Interviewer: How does a nanobody grip a site made largely of small side chains and loop backbone, with few bulky groups to hold? That is the problem posed by this SH3 domain-containing protein from Rhodobacterales.

The target sequence: MRITAAMVFLMLAGPVQAQRLAVPVDTSCPADSQAACAGAATVTGLNPQGDGFLAIRTGPGTRYKVIGKLYNGDEVTTYRSHGEWQAVRGRGVTGWVHGRWLDNHRP

The starting nanobody: QVQLVESGGGLVQAGDSLRLSCAASGRTDSILAMGWFRQAPGKERERVASIILVDGFTDYADSVKGRFTISRDNAKRTLYLQMNTLKPEDTAVYYCAAKTFSGTEYWGQGTQVTVSS

Backbone model:
Amino acid sequence: MRITAAMVFLMLAGPVQAQRLAVPVDTSCPADSQAACAGAATVTGLNPQGDGFLAIRTGPGTRYKVIGKLYNGDEVTTYRSHGEWQAVRGRGVTGWVHGRWLDNHRP
Amino acid sequence: QVQLVESGGGLVQAGDSLRLSCAASGRTDSILAMGWFRQAPGKERERVASIILVDGFTDYADSVKGRFTISRDNAKRTLYLQMNTLKPEDTAVYYCAAKTFSGTEYWGQGTQVTVSS
Repeated sequence: MRITAAMVFLMLAGPVQAQRLAVPVDTSCPADSQAACAGAATVTGLNPQGDGFLAIRTGPGTRYKVIGKLYNGDEVTTYRSHGEWQAVRGRGVTGWVHGRWLDNHRP
Repeated sequence: QVQLVESGGGLVQAGDSLRLSCAASGRTDSILAMGWFRQAPGKERERVASIILVDGFTDYADSVKGRFTISRDNAKRTLYLQMNTLKPEDTAVYYCAAKTFSGTEYWGQGTQVTVSS
């Protein structure tokens, strides 16, 4: 949601985690959007021999701090993307994940 | 399946308030987001307000910011649109809509709001 600065901190604040994001997620709708401005996707393809998780980060890039973890099969809410990075909410954490680990998109 | 039924429309005077309701039934646990849209005669349908259910984030069209408020009552599975300081240009058929986790969209039948000058 684009918050008008005047009231706002309603917030940024997306609730509890807003102050942790280096790059806030954009939950606004484009003017010509469909019924709703969020979608869904499934975490897939993580290597079980690796760390086995998908990092949720404070911004769209590997340089941003990890603030949460997702695992194969997890369902996430998806917001607007930025390049190859997808803003999501999953397991109670809102942030950015690399989009190549998301599939079954229902935009 | 999700069914949506709007109510609360009517004829009011400029400056009045009105609250629209949208009762949701069926597989409402499948709903990701809900919203209100409106369509005036001869115009394209436009989004008025939306809410993402998992986090409560809302968004509003610029034309209604500060005047309209979207909210919901999870226990009653009802979506509301509180419309304050109504203007003749708010005259339209108002639709409730829901988008599910599968990407399917459901729409209500619409409720007429007419604001006389």

Designer: Every structure and outcome here is a computational prediction about the interface, not a measurement. Numbering runs sequentially along each chain, without an antibody scheme. Swaps are always in the binder, and the residues they contact belong to the target.

Interviewer: Asp55, in the binder's CDR2, hydrogen-bonds to the target's Tyr79 and rests against Arg89. Is predicted binding enhanced by glutamate in place of Asp55?

Designer: No, diminished, and the complex has no reliable placement. Glutamate keeps the charge but adds a carbon, so length may matter here. The starting design remains the running best.

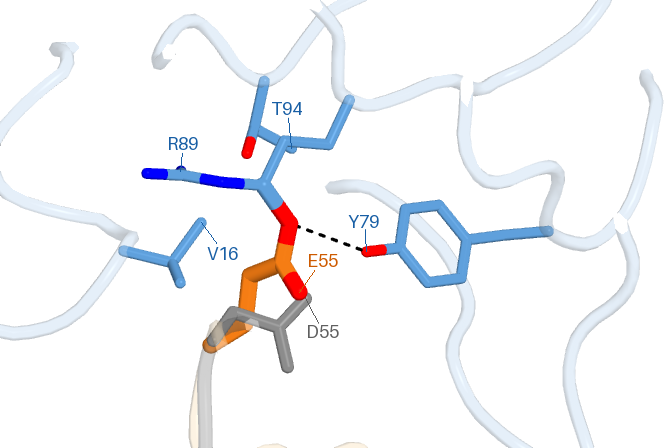
Glutamate in place of Asp55 near the target's Tyr79 and Arg89, with the old side chain gray, the new one orange and target residues blue. Throughout, dashed lines are the polar contacts of just the one model drawn; the discussion ignores those that don't recur across predictions.

Interviewer: Phe101, in CDR3, hydrogen-bonds through its backbone to the target's Arg106. With tyrosine in place of Phe101, would binding be weaker or stronger?

Designer: Stronger, most likely, and this mutant becomes the running best. The same backbone bond persists, so the contacts don't explain the gain.

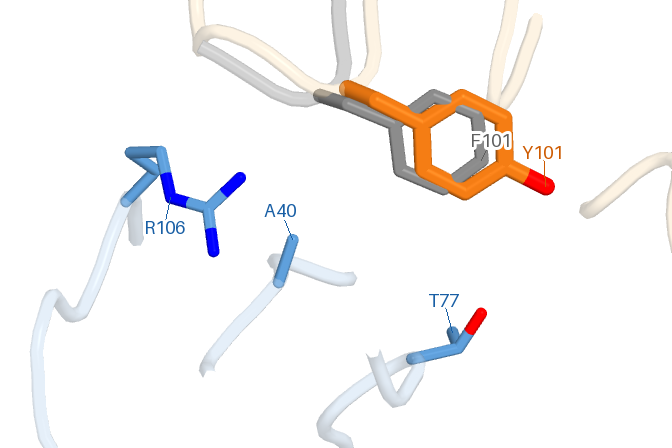
Tyrosine in place of Phe101, with the target's Ala40, Thr77 and Arg106.

Interviewer: On this new background, Asp55 still meets Tyr79 and Arg89. Should I prioritize glutamate in place of Asp55?

Designer: No, deprioritize it; predicted binding falls sharply. Again no dependable arrangement emerges, so Tyr101 does not seem to make the longer acid acceptable.

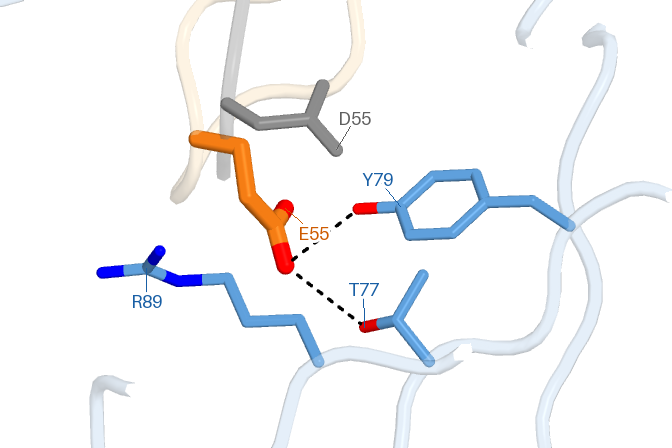
Glutamate in place of Asp55, with the target's Thr77, Tyr79 and Arg89.

Interviewer: Ser50, in CDR2, only grazes the target's Cys29 and Ala35. With tyrosine in place of Ser50, does the mutant bind less or more avidly than the running best?

Designer: Far less avidly, by prediction, and its position on the target is uncertain. Perhaps the large ring cannot fit among its present neighbors.

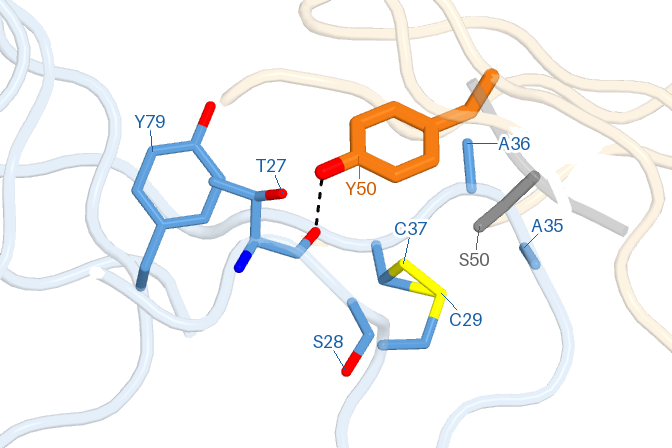
Tyrosine in place of Ser50, beside the target's Thr27 to Cys29 and Ala35 to Cys37.

Interviewer: Asp59, also in CDR2, lies against the target's Ser28 and hydrogen-bonds to the Cys29 backbone. Would asparagine in place of Asp59 bind less well?

Designer: No, about as well in the model. The amide bonds to the Thr27 backbone and touches Cys37, apparently an even trade. The running best keeps aspartate.

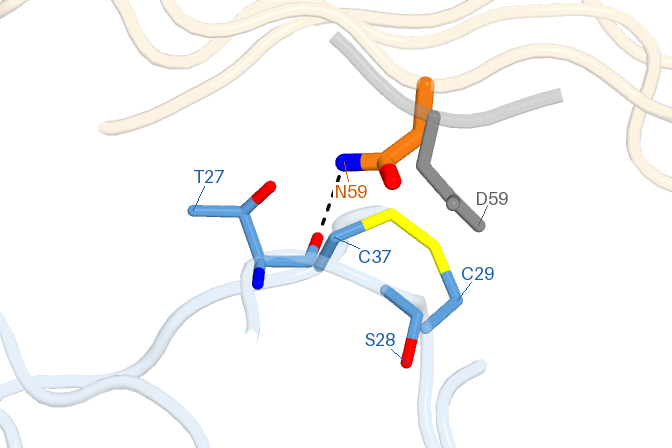
Asparagine in place of Asp59, with the target's Thr27, Ser28, Cys29 and Cys37.

Interviewer: Now combine tyrosine in place of Ser50, glutamate in place of Asp55 and asparagine in place of Asp59, altering contacts around Cys29 and Tyr79. Is this a worse binder than the running best?

Designer: Yes, it is predicted to bind far worse, with no credible docking. Tyr50 and Glu55 each hurt alone, so I can't single one out.

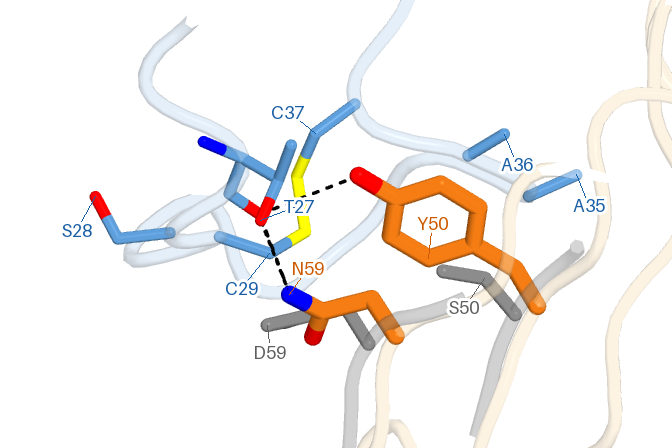
Tyrosine in place of Ser50 and asparagine in place of Asp59, near the target's Thr27, Cys29 and Cys37.

Interviewer: Is predicted binding enhanced by serine in place of Asp55, the partner of Tyr79 and Arg89?

Designer: No, greatly diminished, and the binder finds no settled position. Serine can hydrogen-bond, but it is short and neutral, which may suit the positive Arg89 poorly.

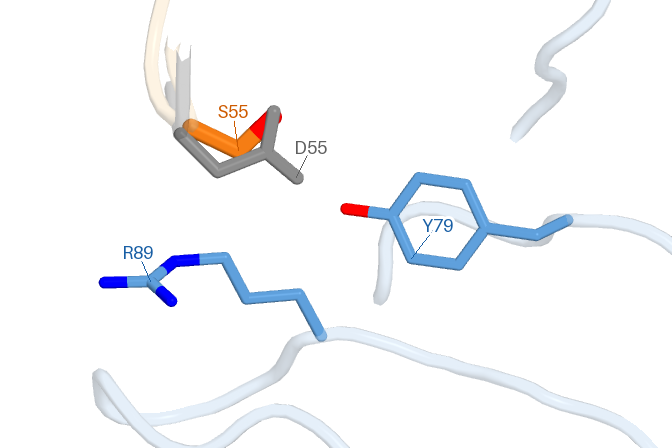
Serine in place of Asp55, laid onto the earlier pose beside the target's Tyr79 and Arg89.

Interviewer: Val54 touches the target's Arg89. Lys99, in CDR3, touches Ala36 and hydrogen-bonds to Gln34 and the Ala38 and Pro107 backbones. Tyr101 has its backbone bond to Arg106. With isoleucine in place of Val54, arginine in place of Lys99 and phenylalanine in place of Tyr101, would binding be weaker or stronger?

Designer: Much weaker, most likely, with no trustworthy complex. Phe101 undoes an earlier gain, and arginine's broad tip may not fit where lysine's does, but the effects can't be separated.

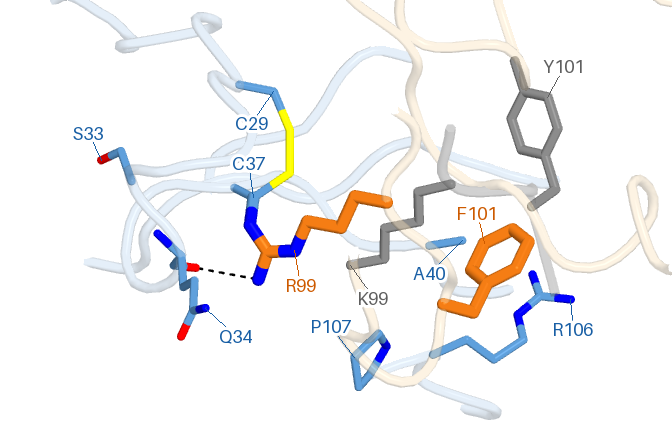
Arginine in place of Lys99 and phenylalanine in place of Tyr101, near the target's Gln34, Arg106 and Pro107.

Interviewer: Ile52, in CDR2, sits against the target's Ala38 and Tyr79, while Ser50 and Asp59 lie by Cys29. Should I prioritize tyrosine in place of Ser50, valine in place of Ile52 and asparagine in place of Asp59 together?

Designer: Yes, prioritize them; predicted binding rises, and all three enter the running best. Tyr50 lies against Cys29, Ala36 and Cys37, and both it and Asn59 hydrogen-bond to the Thr27 backbone. Val52 keeps only Tyr79. The binder's Arg47 gains a bond to the Gln34 backbone, while its Ala97 and Lys99 lose packing against Ala35 and Ala36, respectively. Since Tyr50 hurts alone, the smaller valine may make room for it, though Asn59 could also help.

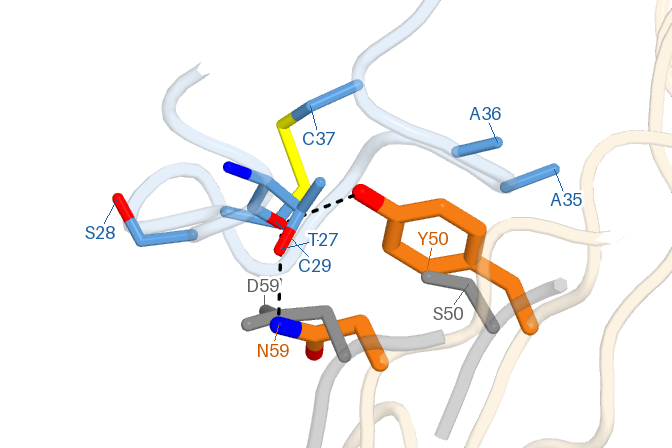
Tyrosine in place of Ser50 and asparagine in place of Asp59, with the target's Thr27, Cys29, Ala36 and Cys37.

Interviewer: In this remodelled CDR2, Asp55 retains Tyr79 and Arg89. With glutamate in place of Asp55, does it bind less or more avidly?

Designer: Less avidly, the prediction says. Yet glutamate hydrogen-bonds to Thr77 and Tyr79 and forms a salt bridge with Arg89. Meanwhile the binder's Arg47 loses a bond to the Cys29 backbone. The longer chain may shift the binder, so richer local contacts need not improve the whole.

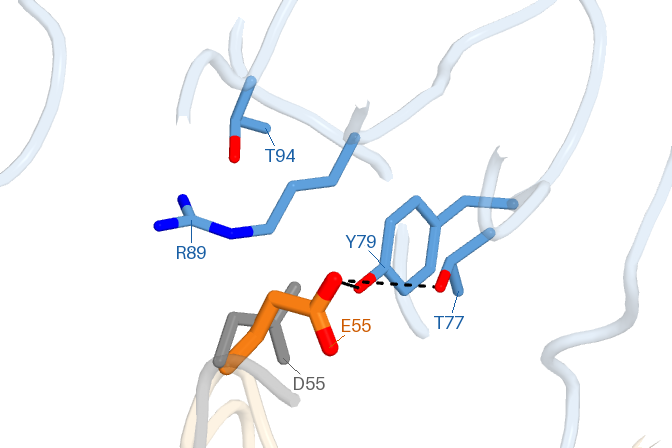
Glutamate in place of Asp55, with the target's Thr77, Tyr79, Arg89 and Thr94.

Interviewer: Lys99 now hydrogen-bonds to the backbones of Ala36, Ala38 and Pro107. Would isoleucine in place of Lys99 bind less well?

Designer: Yes, far less well in the model, which cannot place it with confidence. Lysine's ammonium group donates hydrogen bonds to carbonyl oxygens. A hydrocarbon side chain cannot, which probably removes an anchor.

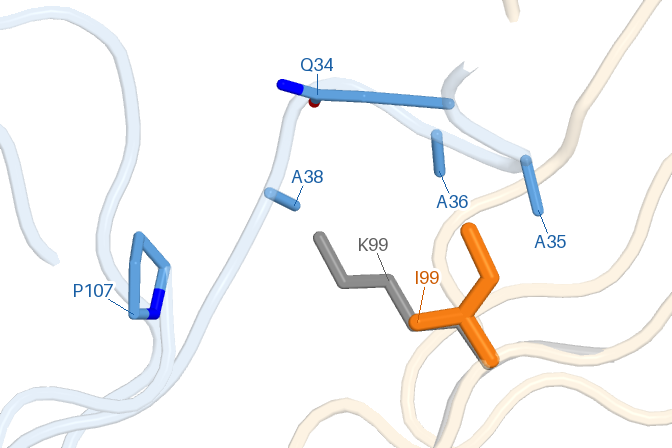
Isoleucine in place of Lys99, laid onto the earlier pose near the target's Ala36, Ala38 and Pro107.

Interviewer: Tyr50 bonds to the Thr27 backbone and covers Cys29, Ala36 and Cys37. Is the binder worse with tryptophan in place of Tyr50?

Designer: Yes, it is expected to bind worse. Tryptophan keeps Cys29 and Cys37 but loses Ala36 and the Thr27 bond. The binder's Lys99 regains packing on Ala36, while Arg47 loses its Cys29 bond. Aromatic bulk seems insufficient without tyrosine's shape and hydroxyl.

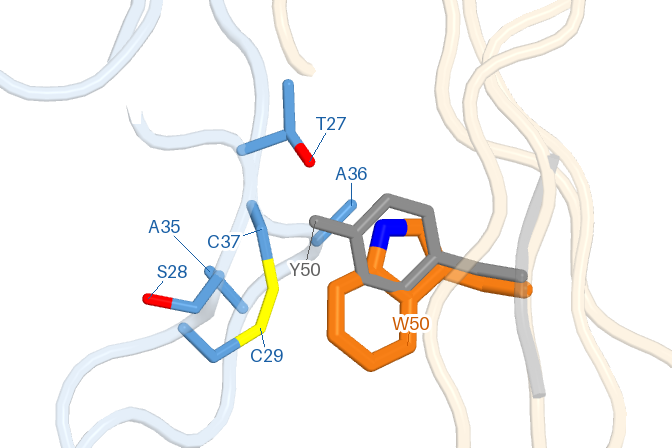
Tryptophan in place of Tyr50, with the target's Thr27, Cys29, Ala36 and Cys37.

Interviewer: Against those same partners, is predicted binding enhanced by serine in place of Tyr50?

Designer: No, diminished. Serine only brushes Cys29 and Cys37, and Arg47 again loses its bond, despite some new packing by the binder's Leu32, Ala33 and Asn59. This isolates Tyr50 as a contributor alongside Val52 and Asn59, probably because its ring fills space and carries the hydroxyl to Thr27.

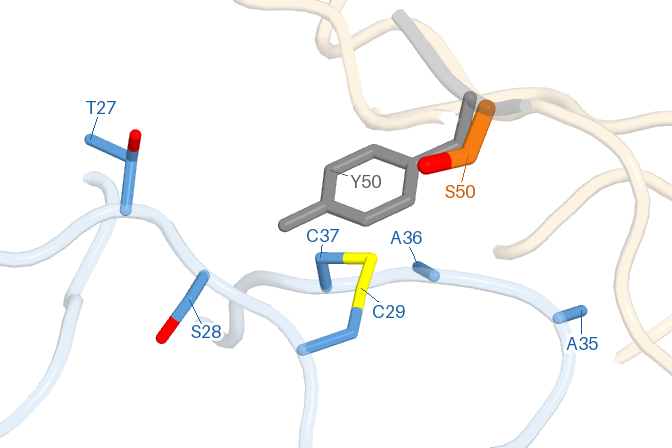
Serine in place of Tyr50, with the target's Thr27, Cys29, Ala36 and Cys37.

Interviewer: Take serine in place of Val54, serine in place of Asp55 and arginine in place of Lys99. The old residues meet Arg89, Tyr79 and the backbone around Ala38. Weaker or stronger?

Designer: Much weaker, most likely, and no convincing fit appears. Ser55 alone was costly earlier and might suffice, so this says little about the other two.

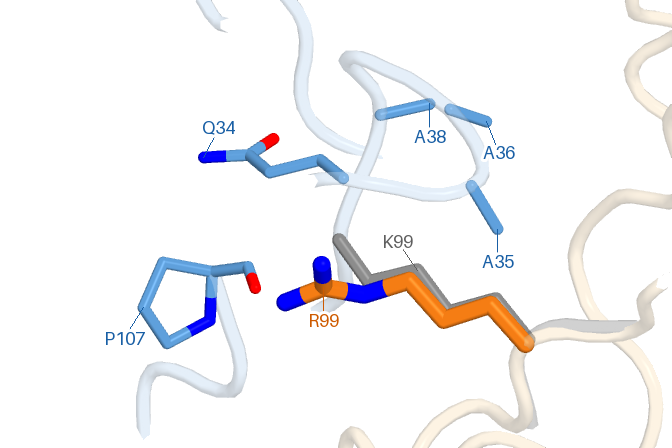
Arginine in place of Lys99, laid onto the earlier pose near the target's Ala36, Ala38 and Pro107.

Interviewer: Should I prioritize valine in place of Asp55, where it meets Tyr79 and Arg89?

Designer: No, deprioritize it; predicted binding falls steeply and the docking is unreliable. Valine offers neither charge nor a hydrogen-bonding side chain. Taken with serine and glutamate, that suggests both aspartate's chemistry and its length matter.

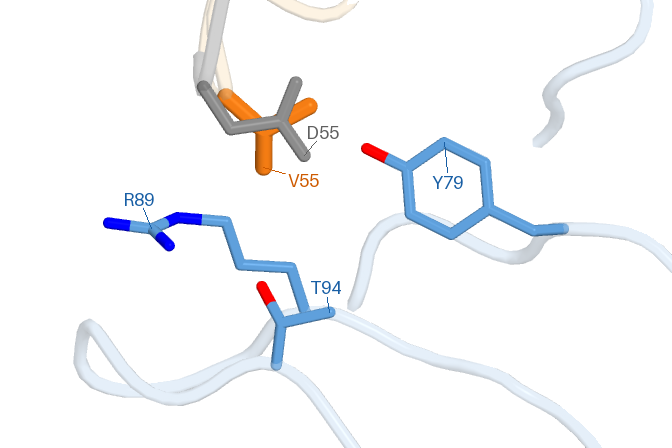
Valine in place of Asp55, laid onto the earlier pose with the target's Tyr79, Arg89 and Thr94.

Interviewer: Tyr101 holds Arg106 through its backbone. With aspartate in place of Tyr101, does it bind less or more avidly?

Designer: About equally avidly, as modelled, so tyrosine stays. The backbone bond survives, and a ring appears unnecessary. Polarity might explain tyrosine's edge over phenylalanine, but no contact shows that.

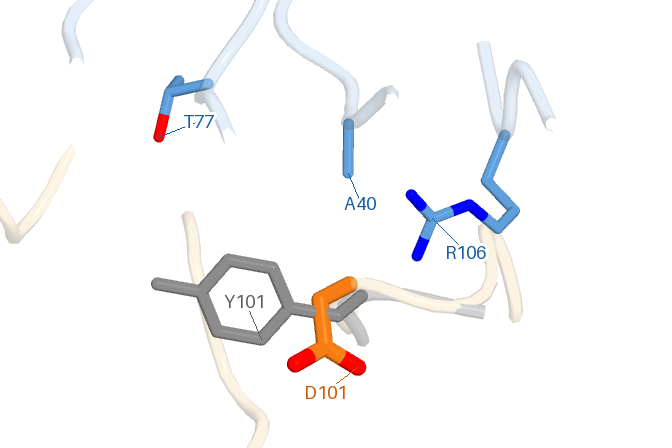
Aspartate in place of Tyr101, with the target's Ala40, Thr77 and Arg106.

Interviewer: Ala97, at the base of CDR3, scarcely reaches the target's Ala35. Would valine in place of Ala97 bind less well?

Designer: No, it is predicted to bind far better, and becomes the running best. Valine sits against Ala35, and the binder's Tyr50 gains a bond to the Cys37 backbone. The added methyl groups probably fill a gap and help seat the target's loop.

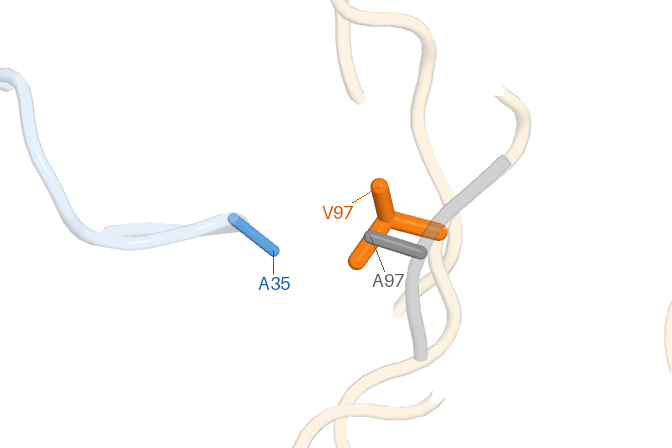
Valine in place of Ala97, with the target's Ala35.

Interviewer: Glu105, in CDR3, touches Ala35 and hydrogen-bonds to its backbone. Is the binder worse with tyrosine in place of Glu105?

Designer: Yes, far worse by prediction. Tyrosine still touches Ala35 but loses the bond. The binder's Arg47 also loses its bonds to the Cys29 and Ala31 backbones, and its Leu32 leaves Thr77. The carboxylate probably helps hold the loop in position.

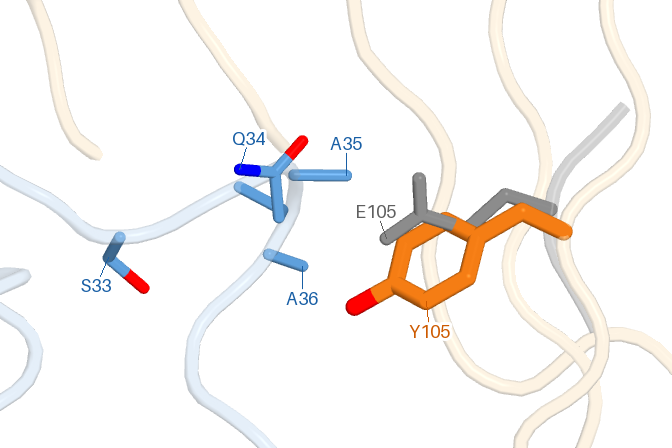
Tyrosine in place of Glu105, with the target's Ser33, Gln34, Ala35 and Ala36.

Interviewer: Which design comes out best overall?

Designer: The one carrying Tyr50, Val52, Asn59, Val97 and Tyr101. Its interface is confidently modelled, and it is predicted to bind far better than the start.

Its sequence: QVQLVESGGGLVQAGDSLRLSCAASGRTDSILAMGWFRQAPGKERERVAYIVLVDGFTNYADSVKGRFTISRDNAKRTLYLQMNTLKPEDTAVYYCVAKTYSGTEYWGQGTQVTVSS

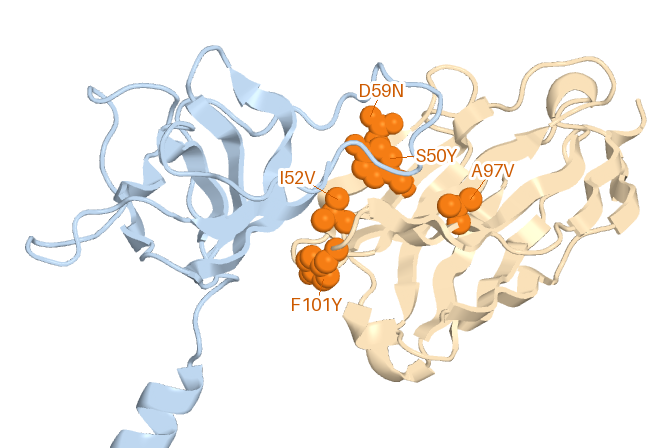
The final complex, with the target pale blue, the binder pale orange and the side chains that differ from the start as orange spheres.

Interviewer: So what does this target want from a binder?

Designer: The predictions favor side chains that hydrogen-bond to its backbone, especially from Thr27 to Ala38. The binder's Lys99, Glu105 and Tyr50 do that, as do Asn59 and the framework's Arg47. Tyr50 is favored in company with Val52 and Asn59. Modest nonpolar bulk at 97 suits the target's Ala35, and a short acid at 55 suits its Tyr79 and Arg89. The binder's Leu32, Phe37, Val54 and Phe57 add packing, though none is tested alone, and position 101 accepts tyrosine or aspartate.

The predictions argue against lengthening or neutralizing Asp55, putting hydrocarbon at 99 or tyrosine at 105, and replacing the fitted Tyr50 with serine or tryptophan. They also discourage introducing Tyr50 without adjusting its neighbors.